Target, a DUF1508 domain-containing protein from Larkinella: MYFIIEEAKSPSHYQVRLMTEKHQPLMNSELLSSKDACHRCIRMVKRAAAHTDNFIRWDIDKHCFNLHYGDDSQMIGAIKYKSAADRDEAINTSRLAIIEAPVEDYTTSMRQAA

Starting antibody Fv: VH: QVQLQQSGAELSKPGASVKMSCKASGYTFTNRFIHWIKQRPGQGLEWIGYIDTGSGYTEYNQNFKDKATLTADKSSSTAYMELSSLTSEDSAVYYCAREKFNRFYWGQGTTLTVSS VL: DIQLTQSPSSLAVSAGDNVTMSCKSSQSLFDDYINLDSLAWYQQKPGQSPKLLIYWDFMRESGVPDRFTGSGSGTDFTLTISRVQVEDLAIYYCHQNLELSTFGGGTKLEIK

Modelled complex:
């Protein structure tokens, strides 16, 4: 499990994504205004993941979860699970892995000029 | 809680301009979009455009490119919309809305009446 | 432009009924970067501003009763209200923000 920082489709914006080991998006951040905001987002998400109450569950035909962090921010879950049990296991696995998750910055100064 | 406080009702004459405000309250400096939406009496919702309050970048509905101008003041956390060359068809309630990743949170609306 | 078509334009039901309303998009609303459908539902009660009910197709906003459910995918979306209450009198709008925000024409719900 690892975080990535990418330039968003919107100009002058960034996104943080939490990726599975199979390179699939687990959760996506809201649009962020700077790389510093992305790093703050990641720190806050790591802190928030320590508390199960920050995981918000959905169970209507689709089982998924979001992670609330900060005052009014969240990571939006991108994986739909077949059961609530599978979703809850994914929450438990994610909580343990998020704290240790490395960060990959895909917006380095060596990126292609526009 | 984040709130959007819009300016009060406006009564204007045809051909004039009006500038209305949308003040964000709270301690979060915005990296959010502010959208503006028109609703004529008894009609649906019509999207006008948005402003990125951080960069000043704007996008407009084609129908409003010559009607509306969106600006923002970071120091007061206030977004503005100016409507020019007013006609009776501009009589409506105008909403501002803060976008959080495709979720809109709306102000209370500003009523504009354009009468001869 | 992505066009949203809501149906029916209005309906009247008794309190306690279940209702279903439709939103159809002229194009797929699936965001393949986010891996979710970019469709939201708003409630507008008489004399009030719109209030968010559902985002990303099926995710219920905090404080919204669980009798409100969103479902669908791609171009076809549904809002269901179970056990309708008198306070649910409103116009309901679907909304897309995949490309240059647009709203559906609304479905007016009346309680007999």
């Amino acid at each position: 499990m690892y975080f990535i920082i990418e330039e968003a489709k919107s100009p002058s914006h960034y996104q943080v994504r939490l990726m599975t080991e199979k390179h699939q998006p687990l959760m996506n951040s809201e649009l962020l205004s700077s790389k510093d905001a992305c790093h703050r987002c990641i720190r806050m998400v790591k802190r928030a993941a320590a508390h199960t109450d920050n995981f918000i569950r959905w169970d209507i035909d689709k089982h998924c979860f979001n992670l609330h962090y900060g005052d009014d921010s969240q990571m939006i879950g991108a994986i739909k699970y077949k059961s609530a049990a599978d979703r809850d296991e994914a929450i438990n696995t994610s909580r343990l892995a998020i704290i240790e998750a490395p960060v990959e910055d895909y917006t380095t100064s060596m990126r292609q000029a526009a | 809680q984040v709130q959007l406080q819009q300016s009060g009702a406006e009564l204007s004459k045809p051909g004039a301009s009006v500038k209305m405000s949308c003040k964000a309250s709270g301690y979060t400096f915005t990296n959010r979009f502010i959208h503006w939406i028109k609703q004529r009496p008894g009609q649906g919702l019509e999207w006008i455009g948005y402003i990125d309050t951080g960069s000043g970048y704007t996008e407009y509905n084609q129908n409003f490119k010559d009607k509306a101008t969106l600006t923002a003041d970071k120091s007061s956390s206030t977004a503005y919309m100016e409507l020019s060359s007013l006609t009776s068809e501009d009589s409506a309630v105008y909403y501002c809305a803060r976008e959080k990743f495709n979720r809109f949170y709306w102000g209370q609306g500003t009523t504009l009446t354009v009468s001869s | 432009d992505i066009q949203l078509t809501q149906s029916p334009s209005s309906l009247a039901v008794s309190a306690g009924d279940n209702v279903t309303m439709s939103c159809k998009s002229s194009q797929s609303l699936f965001d393949d970067y986010i891996n979710l459908d970019s469709l939201a539902w708003y409630q507008q009660k008489p004399g009030q501003s719109p209030k968010l009910l559902i985002y990303w197709d099926f995710m219920r906003e905090s404080g919204v009763p669980d009798r409100f459910t969103g479902s669908g995918s791609g171009t076809d979306f549904t809002l269901t209200i179970s056990r309708v209450q008198v306070e649910d009198l409103a116009i309901y709008y679907c909304h897309q923000n995949l490309e240059l925000s647009t709203f559906g024409g609304g479905t007016k719900l009346e309680i007999k």

The prefixes H: and L: mark the antibody's heavy and light chains, numbered sequentially along each. Unprefixed residues belong to the target. All structures and changes in binding are computed predictions, unconfirmed by measurement.

The site spans strands and loops. At the start, H:R32, H:R98, H:K100 and H:R103 form salt bridges to the acidic loop residues E30 or D72, while H:F33 rests against H13 and L31. CDR-L1 reaches E6, R17, N28 and A78, and CDR-L2 covers W58, C64 and I76.

## L:I34Y

With L:I34Y in CDR-L1, the modelled interface improves. The isoleucine packs against N28, and tyrosine keeps that contact while adding a hydrogen bond to Q15. A ring with a polar tip probably suits these amide-bearing strand residues better than a purely aliphatic group. This variant becomes the best design so far.

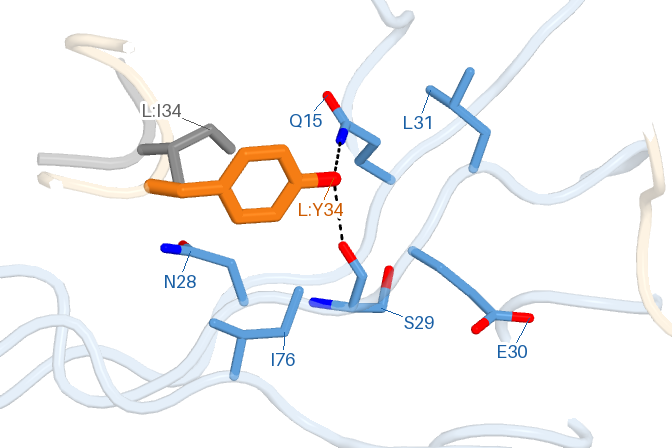
L:I34Y near Q15 and N28, with the old side chain in gray, the new one in orange and target residues in blue. Each close-up shows one of several predicted models, with close polar atoms joined by dashes; the text counts only contacts that most of the models share.

## L:W56S and L:F58Y

Combining L:W56S and L:F58Y in CDR-L2 leaves the modelled interface about level. Serine loses the tryptophan's faint contact with I76, and L:58 moves from W58, K62 and C64 to I60 and D61. The pose shifts: H:K100 loses its salt bridge to E30, while H:R32 and H:D52 find new hydrogen bonds. These changes may cancel, and neither substitution is kept.

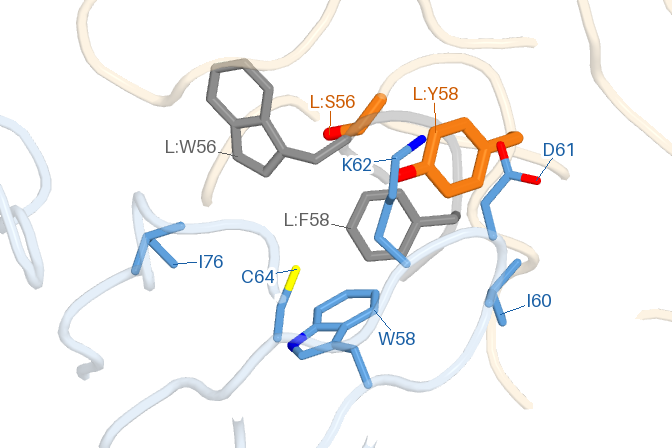
L:W56S and L:F58Y with W58, I60, D61, K62, C64 and I76.

## H:Y57V and L:L36T

The modelled interface deteriorates when H:Y57V is paired with L:L36T. In CDR-H2, valine gives up the tyrosine's packing on P11. In CDR-L1, leucine grazes I76, G77 and K80, but threonine grazes only K80. H:F33 also leaves H13. Smaller side chains plausibly cover too little surface, though the blame cannot be divided. Both are dropped.

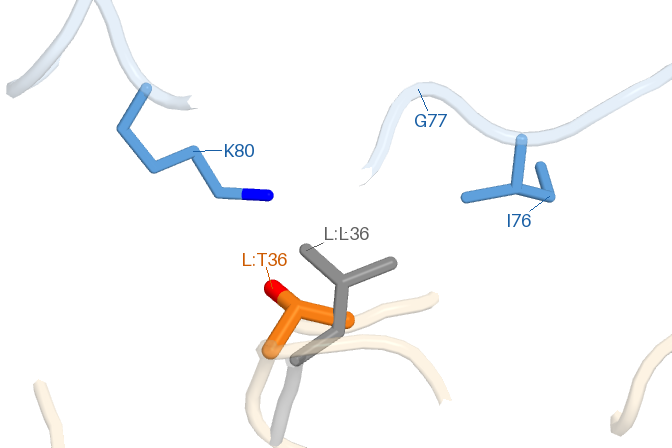
L:L36T beside I76, G77 and K80.

## L:Y55M

The framework substitution L:Y55M makes little difference to the modelled interface. Methionine cannot replace the tyrosine's hydrogen bond to Q74 and only brushes Q74 and I76. The bonds from L:Y33 to E6 and L:Y34 to Q15 also disappear, while L:Y33 gains one to the S29 backbone. None of the lost bonds seems indispensable alone. Tyrosine stays.

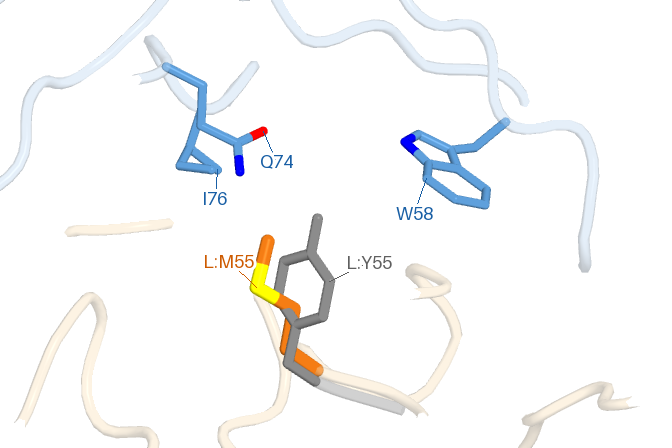
L:Y55M near W58, Q74 and I76.

## H:T28N and L:Y34S

Together, H:T28N and L:Y34S make the modelled interface deteriorate. H:28, in CDR-H1, has no stable target contact as either residue. Serine at L:34 retains a hydroxyl but lacks the reach and the ring, losing the Q15 bond and only skimming N28 and A78. That is the likelier cause, although it is not tested alone. The pair is discarded.

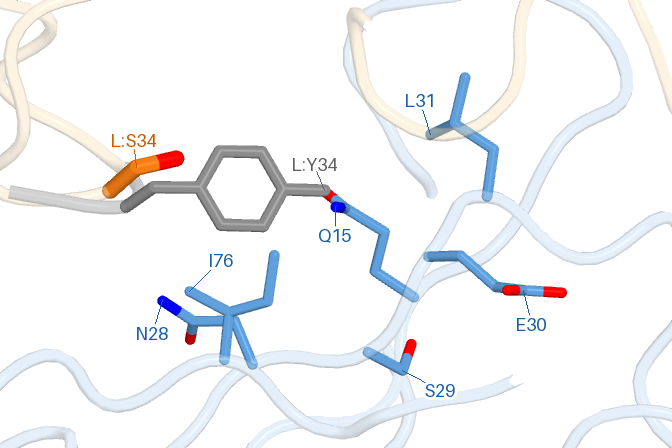
L:Y34S with Q15, N28, S29 and I76.

## H:N31Y and L:D57F

For H:N31Y with L:D57F, the modelled interface deteriorates sharply. In CDR-H1, tyrosine trades the asparagine's contact with S33 for packing and a hydrogen bond at R40. In CDR-L2, phenylalanine removes a salt bridge to K62 and scarcely meets D61. The CDR-L1 bonds to E6 and Q15 go too. Lost charge pairing and added bulk could both contribute, and neither substitution is retained.

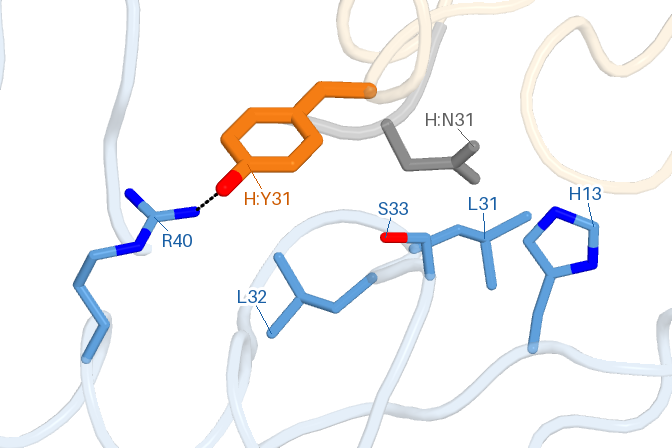
H:N31Y near H13, S33 and R40.

## L:L36D

On its own, L:L36D causes the modelled interface to deteriorate severely. Leucine makes only glancing contacts with I76, G77 and K80, yet with aspartate the complex cannot be placed reliably, so there are no new contacts to interpret. Leucine may support CDR-L1 or shield a nonpolar patch, which would also fit the setback in the threonine variant. It remains in place.

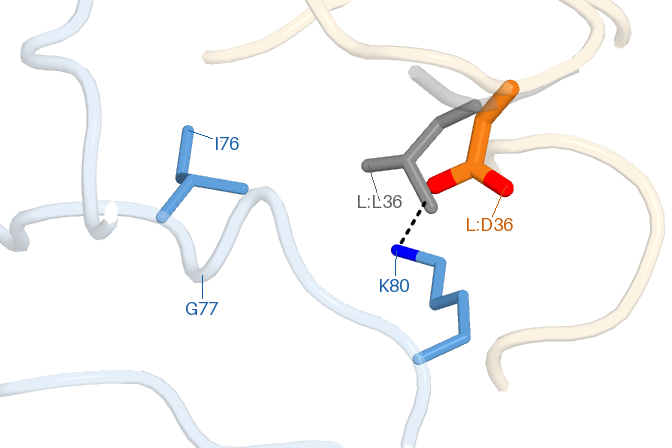
L:L36D alongside I76, G77 and K80.

## H:F33G

After H:F33G in CDR-H1, the modelled interface deteriorates. Glycine has no side chain to replace the ring's packing on H13 and L31. Across the site, L:Y33 loses its hydrogen bonds to E6 and R17, and L:N35 its bond to A78, suggesting that the phenylalanine helps seat the whole Fv. The substitution is not kept.

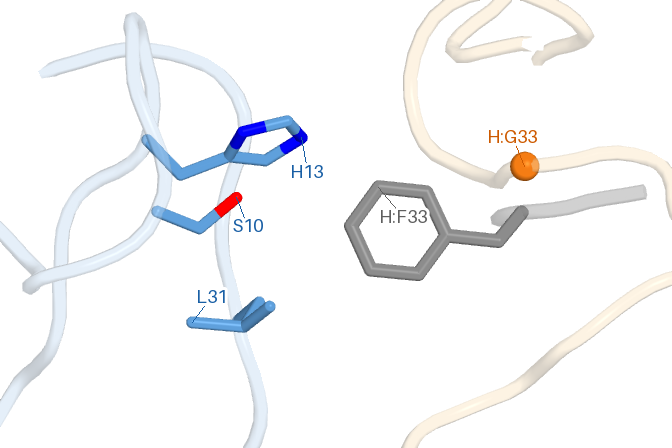
H:F33G with S10, H13 and L31.

## H:S55F

The modelled interface deteriorates with H:S55F in CDR-H2. Serine only just reaches S12, whereas phenylalanine packs against both P11 and S12. However, H:F33 loses H13, so the added bulk may disturb a more useful contact on the same target loop. Serine is retained.

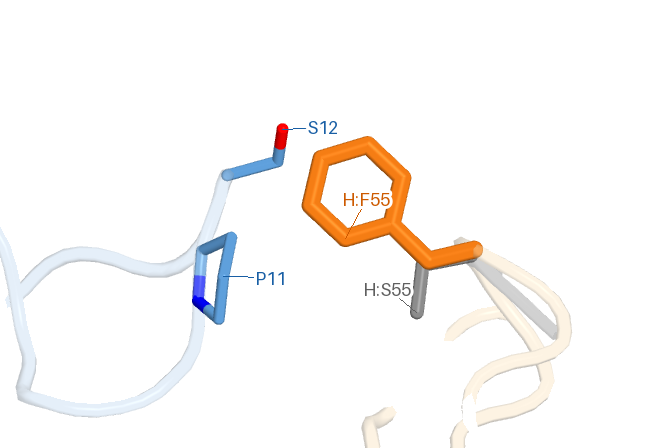
H:S55F near P11 and S12, with the old binder overlaid on the new pose.

## H:N31W

Introducing H:N31W makes the modelled interface deteriorate. Tryptophan keeps the packing on S33 and adds a hydrogen bond there, along with packing on R40, so the contacts do not explain the outcome. Both aromatic replacements at H:31 reach R40 and both variants fare worse, hinting that a compact residue fits better. Asparagine stays.

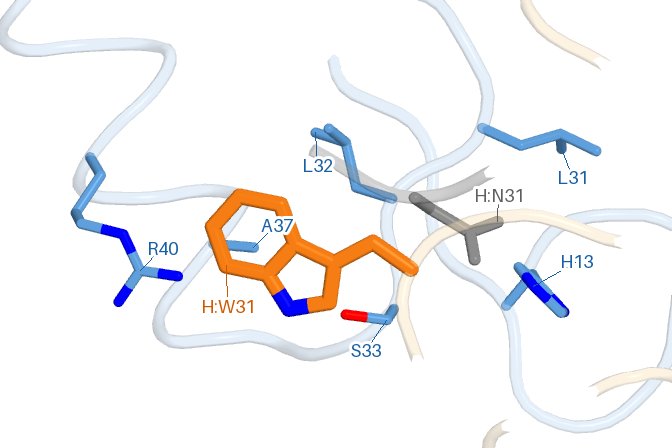
H:N31W beside H13, S33, A37 and R40.

## H:R32N and H:F101L

When H:R32N accompanies H:F101L, the modelled interface improves. In the best design so far, H:R32 no longer holds its starting salt bridge, and asparagine makes no stable contact either. In CDR-H3, H:101 moves from I76 to E30 and L31. L:W56 now packs on I76, L:Y55 packs on Q74, and the H:T30 backbone bonds to H13. The smaller leucine may let both chains settle closer, but the substitutions are not separated. Both join L:I34Y in the new best design so far.

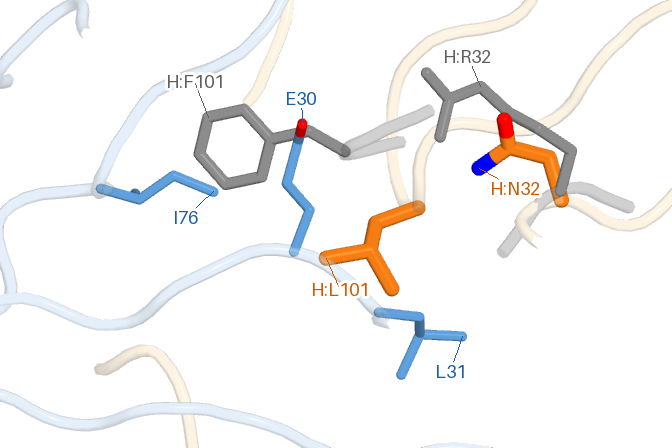
H:R32N and H:F101L with E30, L31 and I76, the old binder overlaid on the new pose.

## H:R103I

With H:R103I in CDR-H3, the modelled interface holds roughly steady. Arginine forms a salt bridge to E30 and a hydrogen bond to the D72 backbone, and isoleucine replaces neither. H:T30 also loses its H13 bond. New packing by H:L101 on Q74 and I76, and by H:F33 on L31, may compensate. Arginine is kept.

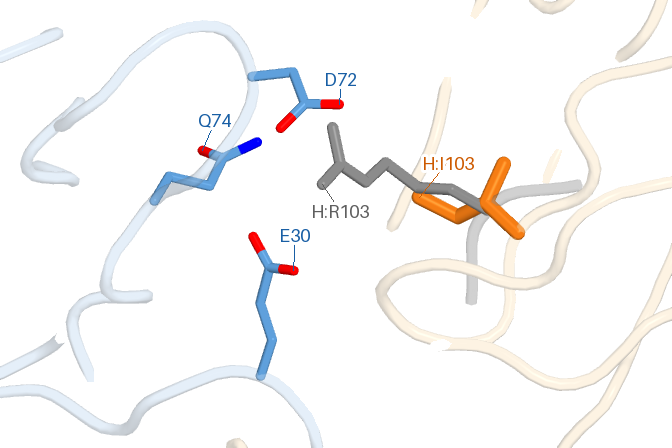
H:R103I near E30, D72 and Q74.

## H:T30H and L:Y34W

Pairing H:T30H with L:Y34W makes the modelled interface deteriorate markedly. In CDR-H1, histidine loses the backbone bond to H13 and only grazes S33. Tryptophan still packs on N28 and I76, but lacks the tyrosine's hydrogen bonds to Q15 and the S29 backbone. Aromatic bulk alone may be insufficient at L:34, though either substitution could be responsible. Neither carries forward.

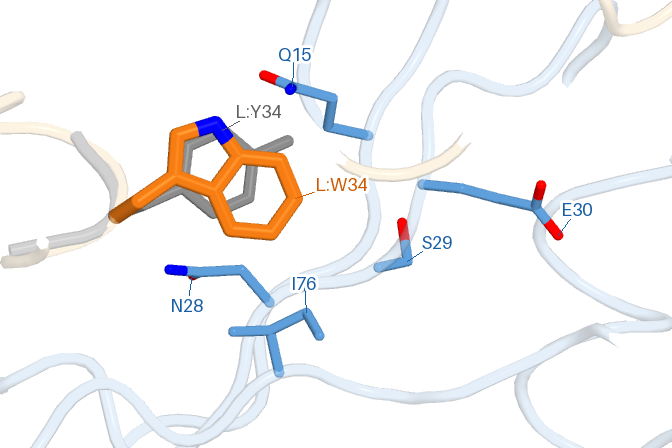
L:Y34W with Q15, N28, S29 and I76.

## H:T30Q and H:K100N

H:T30Q plus H:K100N leaves the modelled interface essentially unchanged. Glutamine preserves the backbone bond to H13. In CDR-H3, asparagine replaces the lysine's salt bridges to E30 and D72 with a hydrogen bond to E30, and H:R103 loses its bridge too. Fresh packing, including H:V2 on D72 and H:L101 on Q74, may offset this. The pair is not adopted.

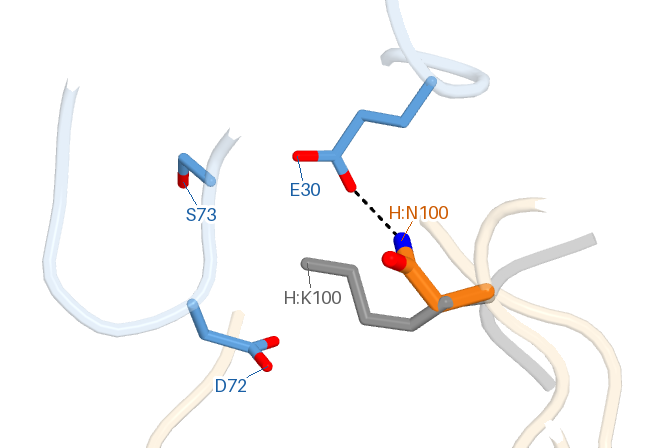
H:K100N near E30, D72 and S73.

## What the predictions favor

The best design overall carries L:I34Y, H:R32N and H:F101L. Its interface is confidently modelled and predicted to be far better than the starting one.

Final sequence: VH: QVQLQQSGAELSKPGASVKMSCKASGYTFTNNFIHWIKQRPGQGLEWIGYIDTGSGYTEYNQNFKDKATLTADKSSSTAYMELSSLTSEDSAVYYCAREKLNRFYWGQGTTLTVSS VL: DIQLTQSPSSLAVSAGDNVTMSCKSSQSLFDDYYNLDSLAWYQQKPGQSPKLLIYWDFMRESGVPDRFTGSGSGTDFTLTISRVQVEDLAIYYCHQNLELSTFGGGTKLEIK

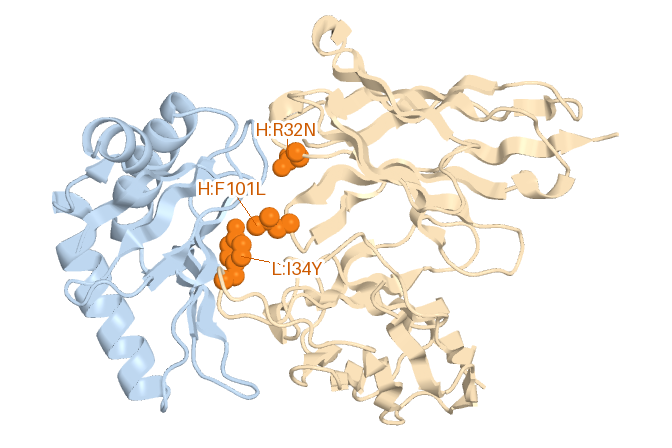
The final complex, with the target in pale blue, the binder in pale orange and side chains that differ from the start as orange spheres.

The predictions favor tyrosine at L:34, combining packing on N28 and I76 with hydrogen bonds to Q15 and S29, beside L:Y33 on E6 and R17. They also favor an aromatic H:33 against H13, a nonpolar L:36, and leucine at H:101 against E30 and L31, the last tested only with asparagine at H:32.

Nonpolar CDR-L2 residues cover W58, C64 and I76. Basic CDR-H3 residues complement E30 and D72, although variants lacking either H:K100 or H:R103 hold level.

The predictions argue against aspartate at L:36, glycine at H:33, and large aromatics at H:31 or H:55, even when these add contacts. Serine or tryptophan at L:34 and removal of the L:D57 charge also look unfavorable, but that evidence comes only from paired substitutions.